Researcher: The target is a GyrI-like domain-containing protein from Clostridium: MPAATWAIFESSGALPNATQDLTIRIFTEWLLSTGYENTCASQLEIYPEGDIYSSDYKCEILIPFKK

The starting nanobody, numbered sequentially, is: QVQLVESGGGLVQAGGSLRLSCAASGRSSSINTWGWYRQAPGKQRELVAAITSSGRIRYGDFVKGRFTISRGNAKNTVYLQMNSLSVEDTAVYYCAAASLNLSYYALDEEHLYNYWGQGTQVTVSS

Predicted structure:
Amino acid sequence: MPAATWAIFESSGALPNATQDLTIRIFTEWLLSTGYENTCASQLEIYPEGDIYSSDYKCEILIPFKK
Amino acid sequence: QVQLVESGGGLVQAGGSLRLSCAASGRSSSINTWGWYRQAPGKQRELVAAITSSGRIRYGDFVKGRFTISRGNAKNTVYLQMNSLSVEDTAVYYCAAASLNLSYYALDEEHLYNYWGQGTQVTVSS
């Protein structure tokens, strides 16, 4: 998306709860505290190879936003 | 919300060392990313160092092993140990924080940090 700005957050913990919890906090904490607007409803998620049930599993959530 | 206060800046001779501290007050238990940024006159603000609660650490390229970021035991303080300082390190240094873990690749994106201190001047004399 050429004009979009993306925030990239790291999730840590077992799926699916880790990403679900992070997504809630992005919208209830990060977006509210910054005052930025999410530019669309969708988000991207990147799941590297690994044990998705590990408490140390790490993946990324990408949120498009504008100031 | 969260207030950040930097300390430890000052005047130092080239080759010397300084240790910067940043303390958070308010809802500091929700901070998961700490960053140090700097801005010299006429230049853009740039990442010096960042650390996340998940263990990611990133330094600006100019650091070249001279600086070390660390967190305090109580999770409301971050430090920057600055060694082998040169005149080019002269700048206002800012503490920054975000409530969530930023990706390693986003640690240099200043607009993603929710909270900022007022800055502390570091001046390196030749």
């Amino acid at each position: 998306m050429p004009a979009a700005t993306w925030a990239i957050f790291e999730s840590s913990g077992a799926l699916p709860n880790a990403t679900q919890d992070l997504t809630i906090r992005i919208f209830t904490e990060w977006l509210l505290s910054t005052g930025y607007e999410n530019t669309c409803a969708s988000q991207l998620e990147i799941y590297p190879e690994g044990d998705i049930y590990s408490s140390d599993y790490k993946c990324e959530i990408l949120i498009p936003f504008k100031k | 919300q969260v207030q950040l206060v930097e300390s430890g800046g000052g005047l130092v001779q080239a080759g010397g060392s300084l240790r910067l501290s940043c303390a958070a007050s308010g809802r500091s238990s929700s901070i998961n990313t700490w960053g140090w940024y700097r801005q010299a006159p006429g230049k853009q603000r740039e990442l010096v160092a960042a650390i996340t609660s998940s263990g990611r650490i990133r330094y600006g390229d100019f650091v070249k092993g001279r600086f070390t970021i660390s967190r305090g035991n109580a999770k409301n303080t971050v430090y920057l140990q600055m060694n082998s300082l040169s005149v080019e390190d002269t700048a206002v240094y800012y503490c920054a924080a975000a409530s969530l873990n930023l990706s390693y690749y986003a640690l240099d994106e200043e607009h993603l940090y929710n909270y900022w201190g007022q800055g502390t001047q570091v001046t390196v004399s030749s």

Modeller: All structures and changes in binding here are computed predictions, not laboratory measurements.

Researcher: What does tryptophan in place of Leu102 do in the binder's CDR3?

Modeller: It is predicted to impair binding severely. Leucine rests against target Phe9, whereas with tryptophan the nanobody cannot be placed reliably. The double ring may be too bulky here.

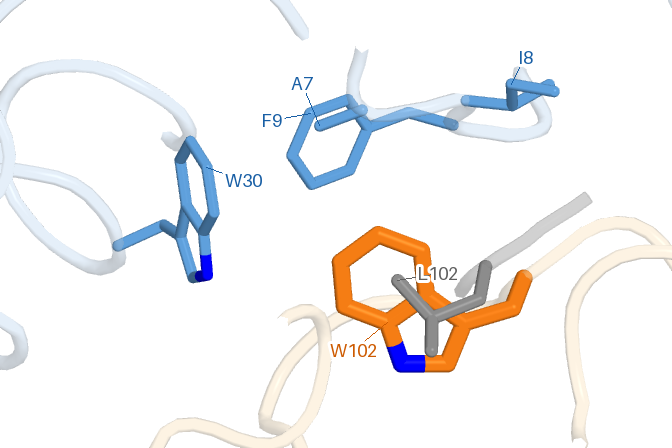
Tryptophan (orange) in place of Leu102 (gray), with target residues including Phe9 and Trp30 in blue. Throughout, dashed lines are the polar contacts of just the one model drawn; the text counts only contacts that most of the models share.

Researcher: And phenylalanine in place of Leu102?

Modeller: Predicted binding is essentially unchanged. The ring keeps leucine's contact with target Phe9, and binder Ser99 gains hydrogen bonds to target Arg25 and Glu29, without net benefit. The starting design remains the incumbent.

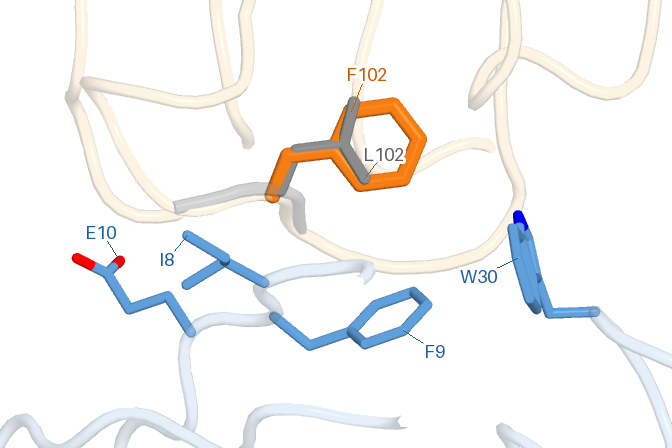
Phenylalanine in place of Leu102, with target Phe9 and Trp30.

Researcher: What about glutamine in place of Asn114, also in CDR3?

Modeller: That is a predicted gain, and it becomes the incumbent. Glutamine keeps the hydrogen bond to target Ser33, and its extra methylene probably allows the new packing against target Trp30. Binder Ser99 also picks up a hydrogen bond to target Glu29.

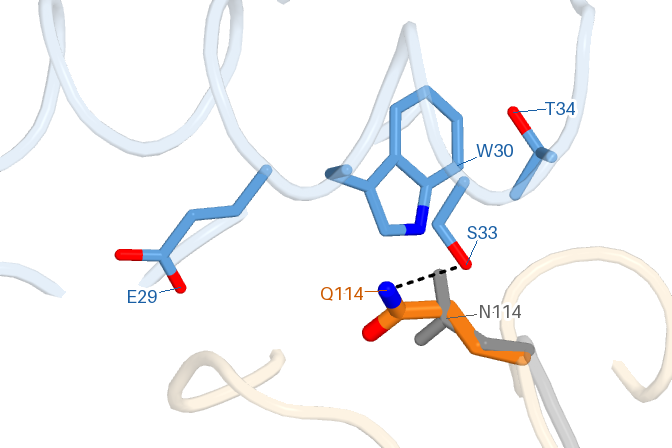
Glutamine in place of Asn114, with target Glu29, Trp30 and Ser33.

Researcher: How does glutamate in place of Asn32 fare in CDR1?

Modeller: Predicted binding stays about level. Both side chains only graze target Arg25, so the opposite charge yields no salt bridge. Asn32 stays.

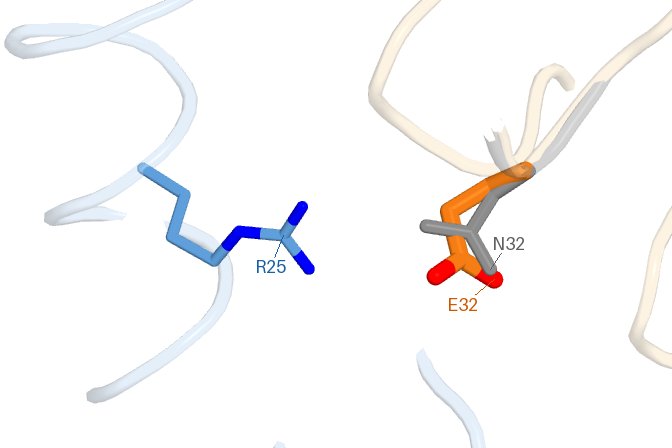
Glutamate in place of Asn32, with target Arg25.

Researcher: And methionine in place of Ala106, in CDR3?

Modeller: This is a poorer predicted binder. Methionine packs against target Ile8, which alanine only brushes, but binder Ser99 loses its bond to target Glu29. The larger side chain may shift the loop.

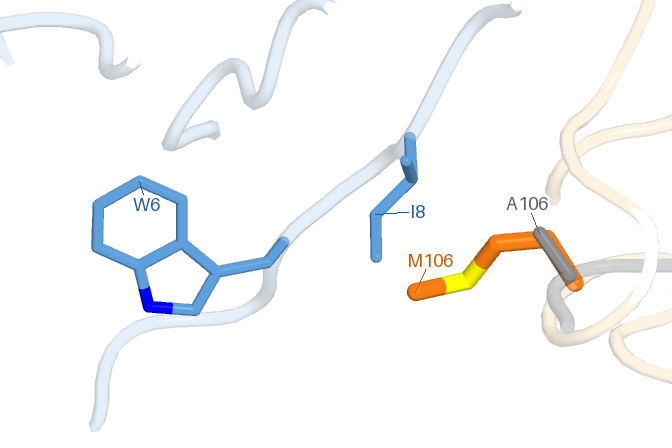
Methionine in place of Ala106, with target Trp6 and Ile8.

Researcher: What comes of aspartate in place of His111, in the same loop?

Modeller: Predicted binding is improved, and the swap carries forward. Histidine lies against target Phe65 and Lys67. Aspartate gives up the Phe65 contact, keeps the backbone hydrogen bond to target Tyr36 and adds a salt bridge with Lys67. That charge pairing is the likely reason.

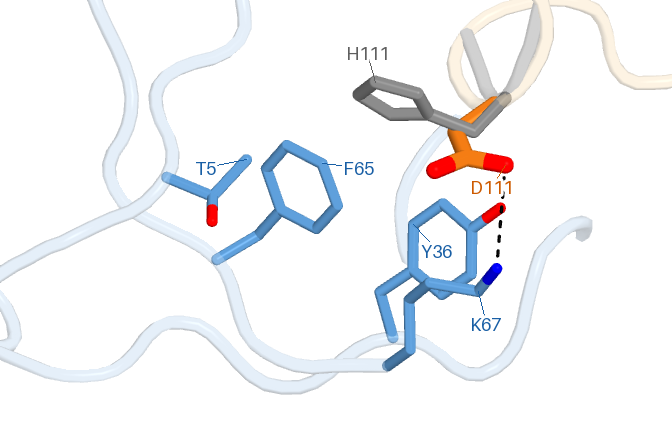
Aspartate in place of His111, with target Tyr36, Phe65 and Lys67.

Researcher: What if CDR3 takes both phenylalanine in place of Leu100 and glycine in place of Asp111?

Modeller: The pair is a large predicted loss. Leu100 normally nestles among target Phe9, Leu22, Arg25 and Ile26, and Asp111 pairs with target Lys67, but this variant has no dependable bound arrangement. Crowding, the missing charge or a looser backbone could contribute; this trial cannot separate the swaps.

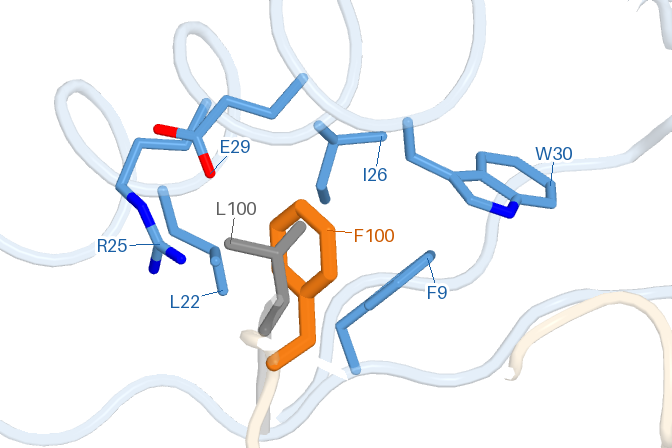
Phenylalanine in place of Leu100, with target Phe9, Leu22, Arg25 and Ile26.

Researcher: And glutamine in place of Leu100, alone?

Modeller: It is expected to be a weaker binder. Glutamine still meets target Phe9, Leu22 and Arg25 but loses Ile26. It hydrogen-bonds to target Glu29, while binder Ser99 stops doing so. A polar amide seems less suited than leucine to this largely hydrophobic patch.

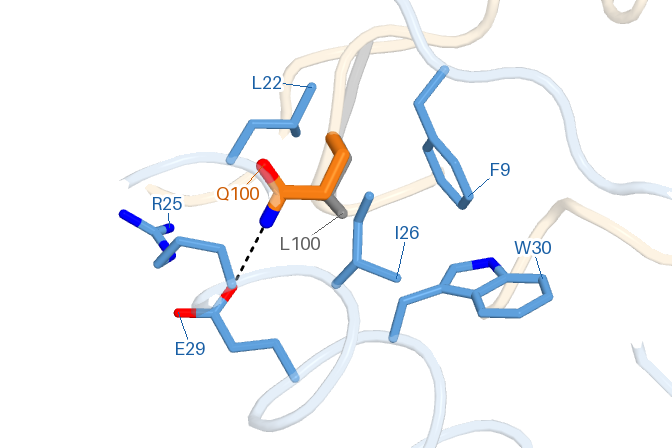
Glutamine in place of Leu100, with target Phe9, Leu22, Arg25, Ile26 and Glu29.

Researcher: In CDR2, what does tyrosine in place of Arg56 do?

Modeller: Predicted binding is reduced. Tyrosine still touches target Glu10, but lacks arginine's salt bridge to it and its contact with target Lys58. The positive charge appears to matter.

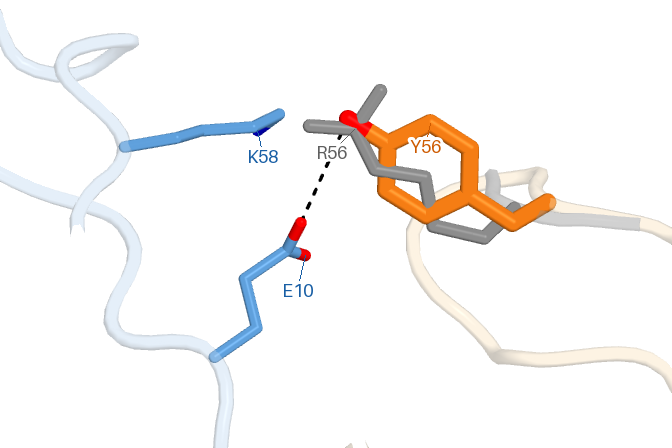
Tyrosine in place of Arg56, with target Glu10 and Lys58.

Researcher: How does phenylalanine in place of Leu102 fare now that the binder carries Gln114 and Asp111?

Modeller: Here it is predicted to impair binding, so leucine stays. Either residue sits against target Phe9, and the contacts don't explain why a previously neutral swap now costs something.

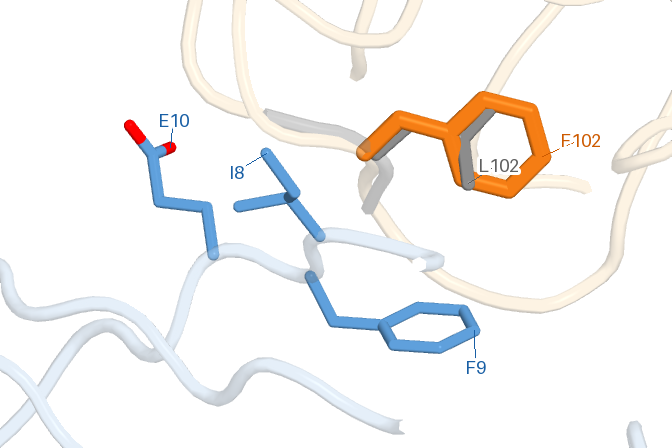
Phenylalanine in place of Leu102, with target Ile8, Phe9 and Glu10.

Researcher: What about glycine in place of Ser54, in CDR2?

Modeller: There is no appreciable predicted change. Serine's hydrogen bond to target Glu10 disappears, leaving glycine just skimming target Glu10 and Lys58. That bond seems dispensable, perhaps because binder Arg56 already engages Glu10. The incumbent keeps serine.

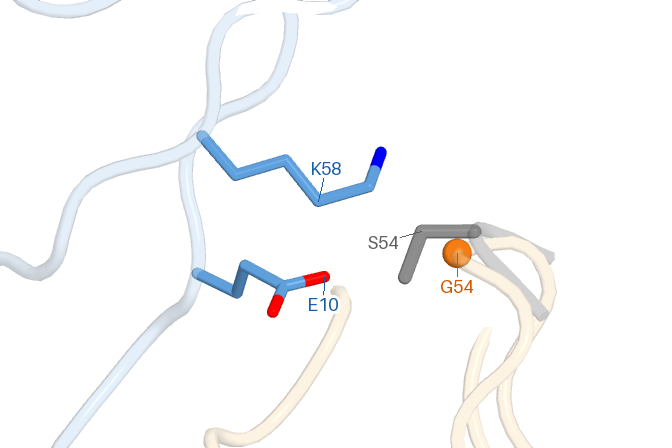
Glycine in place of Ser54, with target Glu10 and Lys58.

Researcher: And serine in place of Ala106, in CDR3?

Modeller: It brings a predicted loss. Serine contacts target Ile8 and hydrogen-bonds to its backbone, yet the bond between binder Ser99 and target Glu29 vanishes, as it does with methionine. Even a small addition here may unsettle the loop elsewhere.

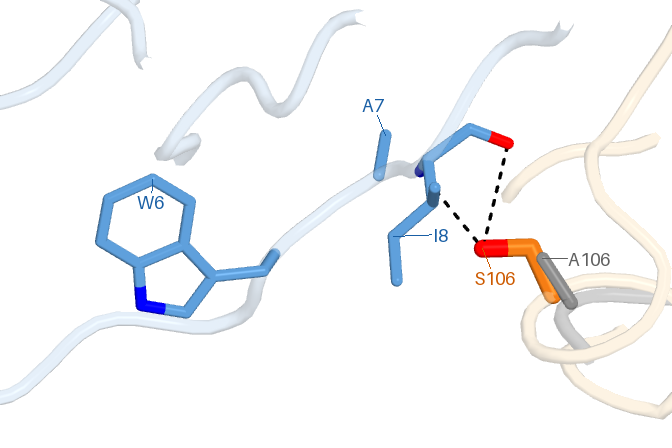
Serine in place of Ala106, with target Trp6, Ala7 and Ile8.

Researcher: What happens with serine in place of Ala98, early in CDR3?

Modeller: The result is a far poorer predicted binder. Alanine has no consistent contact with the target, yet with serine no convincing complex emerges. Contacts offer no explanation, though alanine may support the loop's shape.

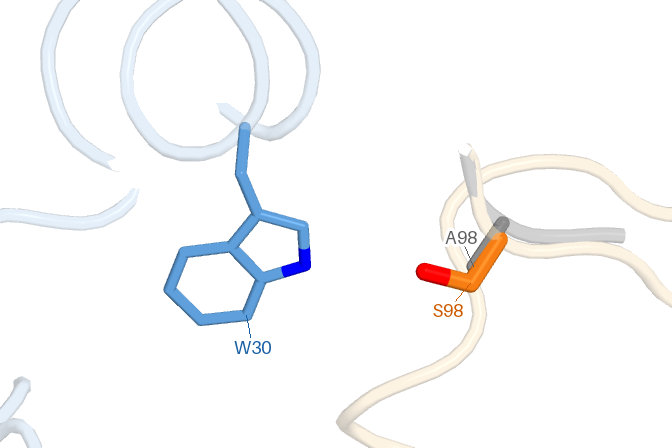
Serine in place of Ala98, with target Trp30.

Researcher: And proline in place of Tyr115, at that loop's other end?

Modeller: Predicted binding drops. Tyrosine's faint contact with target Ser33 goes, and neighbouring binder Gln114 loses both its packing against target Trp30 and its hydrogen bond to Ser33. Proline's constrained backbone probably pulls that glutamine out of position.

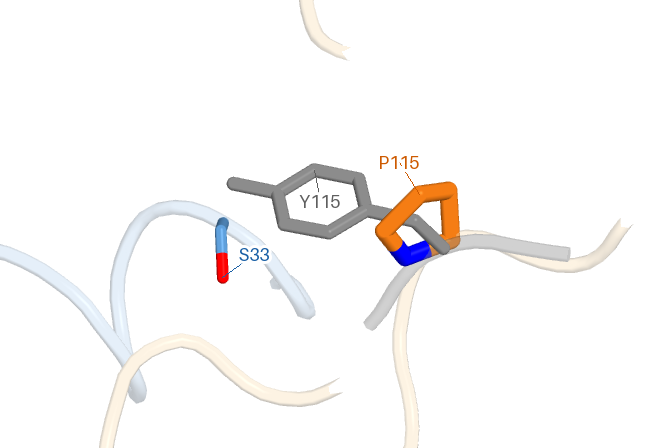
Proline in place of Tyr115, with target Ser33.

Researcher: What about proline in place of Ile31 in CDR1, together with aspartate in place of Glu109 in CDR3?

Modeller: Together they are predicted to improve binding, and both join the incumbent. Neither original residue engages the target steadily, nor does proline, and aspartate only brushes target Trp6. The contacts don't account for the gain, and neither swap can be credited alone.

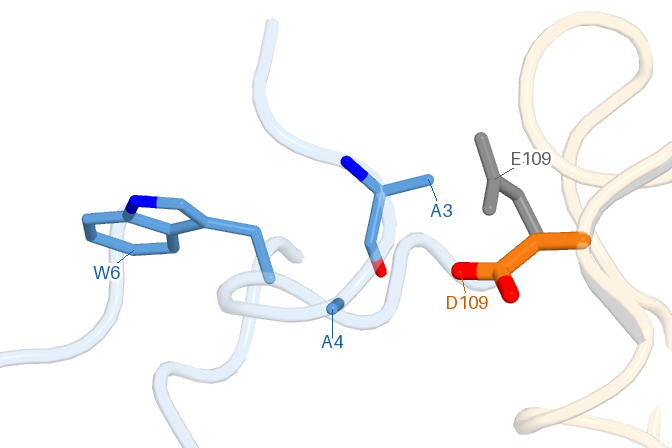
Aspartate in place of Glu109, with target Ala3, Ala4 and Trp6.

Researcher: How does valine in place of Ser103 do in CDR3?

Modeller: Weaker binding is expected. Valine keeps the backbone pairing with target Ile8 and extends its packing to target Phe9, Glu10 and Glu60, but cannot make serine's hydrogen bond to Glu60. Binder Tyr105 now bonds to Glu60 and touches Ile8, while binder Arg56 and Ala106 lose their packing against Glu10 and Ile8, respectively. The small hydroxyl apparently fits better than a branched hydrophobic group.

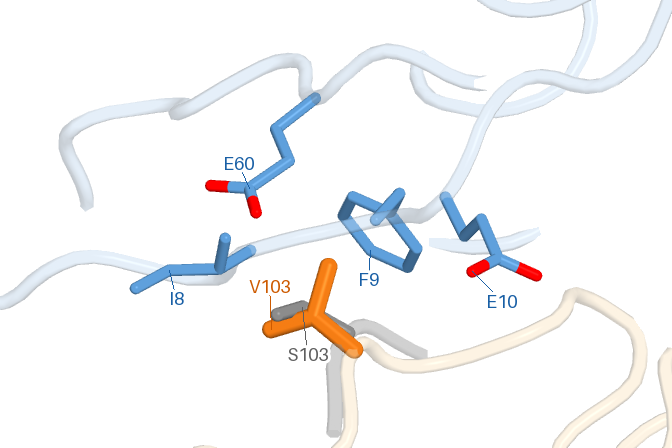
Valine in place of Ser103, with target Ile8, Phe9, Glu10 and Glu60.

Researcher: And aspartate in place of Leu112, also in CDR3?

Modeller: Predicted binding is sharply reduced. Leucine fits against target Ala7, Trp30 and Phe65. Aspartate retains the Ala7 contact and the backbone hydrogen bond to Trp30 but loses the aromatic packing, and binder Ala106 comes away from target Ile8. A charge is probably costly on this hydrophobic surface.

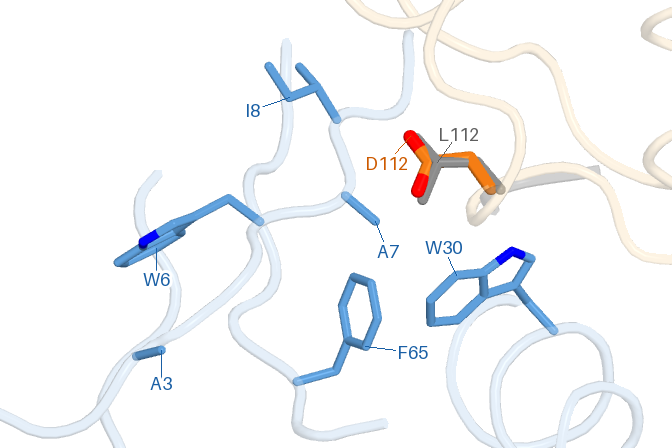
Aspartate in place of Leu112, with target Ala7, Trp30 and Phe65.

Researcher: Which design is best overall?

Modeller: The one carrying Pro31, Asp109, Asp111 and Gln114. It is a far better predicted binder than the start, with a confidently modelled interface: QVQLVESGGGLVQAGGSLRLSCAASGRSSSPNTWGWYRQAPGKQRELVAAITSSGRIRYGDFVKGRFTISRGNAKNTVYLQMNSLSVEDTAVYYCAAASLNLSYYALDDEDLYQYWGQGTQVTVSS

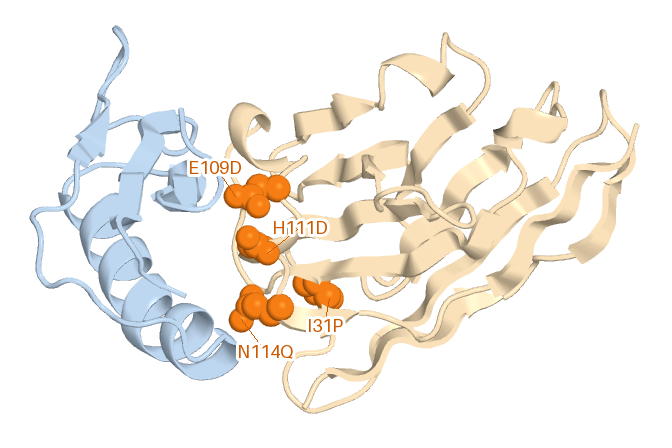
The final complex, with the target pale blue, the binder pale orange and side chains that differ from the start as orange spheres.

Researcher: So what does this target want from a binder?

Modeller: The predictions favor an interface carried mainly by CDR3, with the backbone of binder Asn101 and Ser103 paired to the target strand at Glu10 and Ile8. They favor leucines at binder positions 100, 102 and 112, covering the hydrophobic surfaces around target Phe9 and Trp30.

Around that core, they favor matched polar partners: binder Arg56 and Asp111 for the opposite charges of target Glu10 and Lys67, binder Ser103 for target Glu60, and binder Gln114 for target Ser33 and Trp30. Binder Pro31 and Asp109 are supported only as a pair.

They argue against polar replacements for binder Leu100 or Leu112, aromatic bulk at 102, enlarging Ala98 or Ala106, and proline at 115. A new local contact can still be a predicted loss when the rest of the loop gives something up.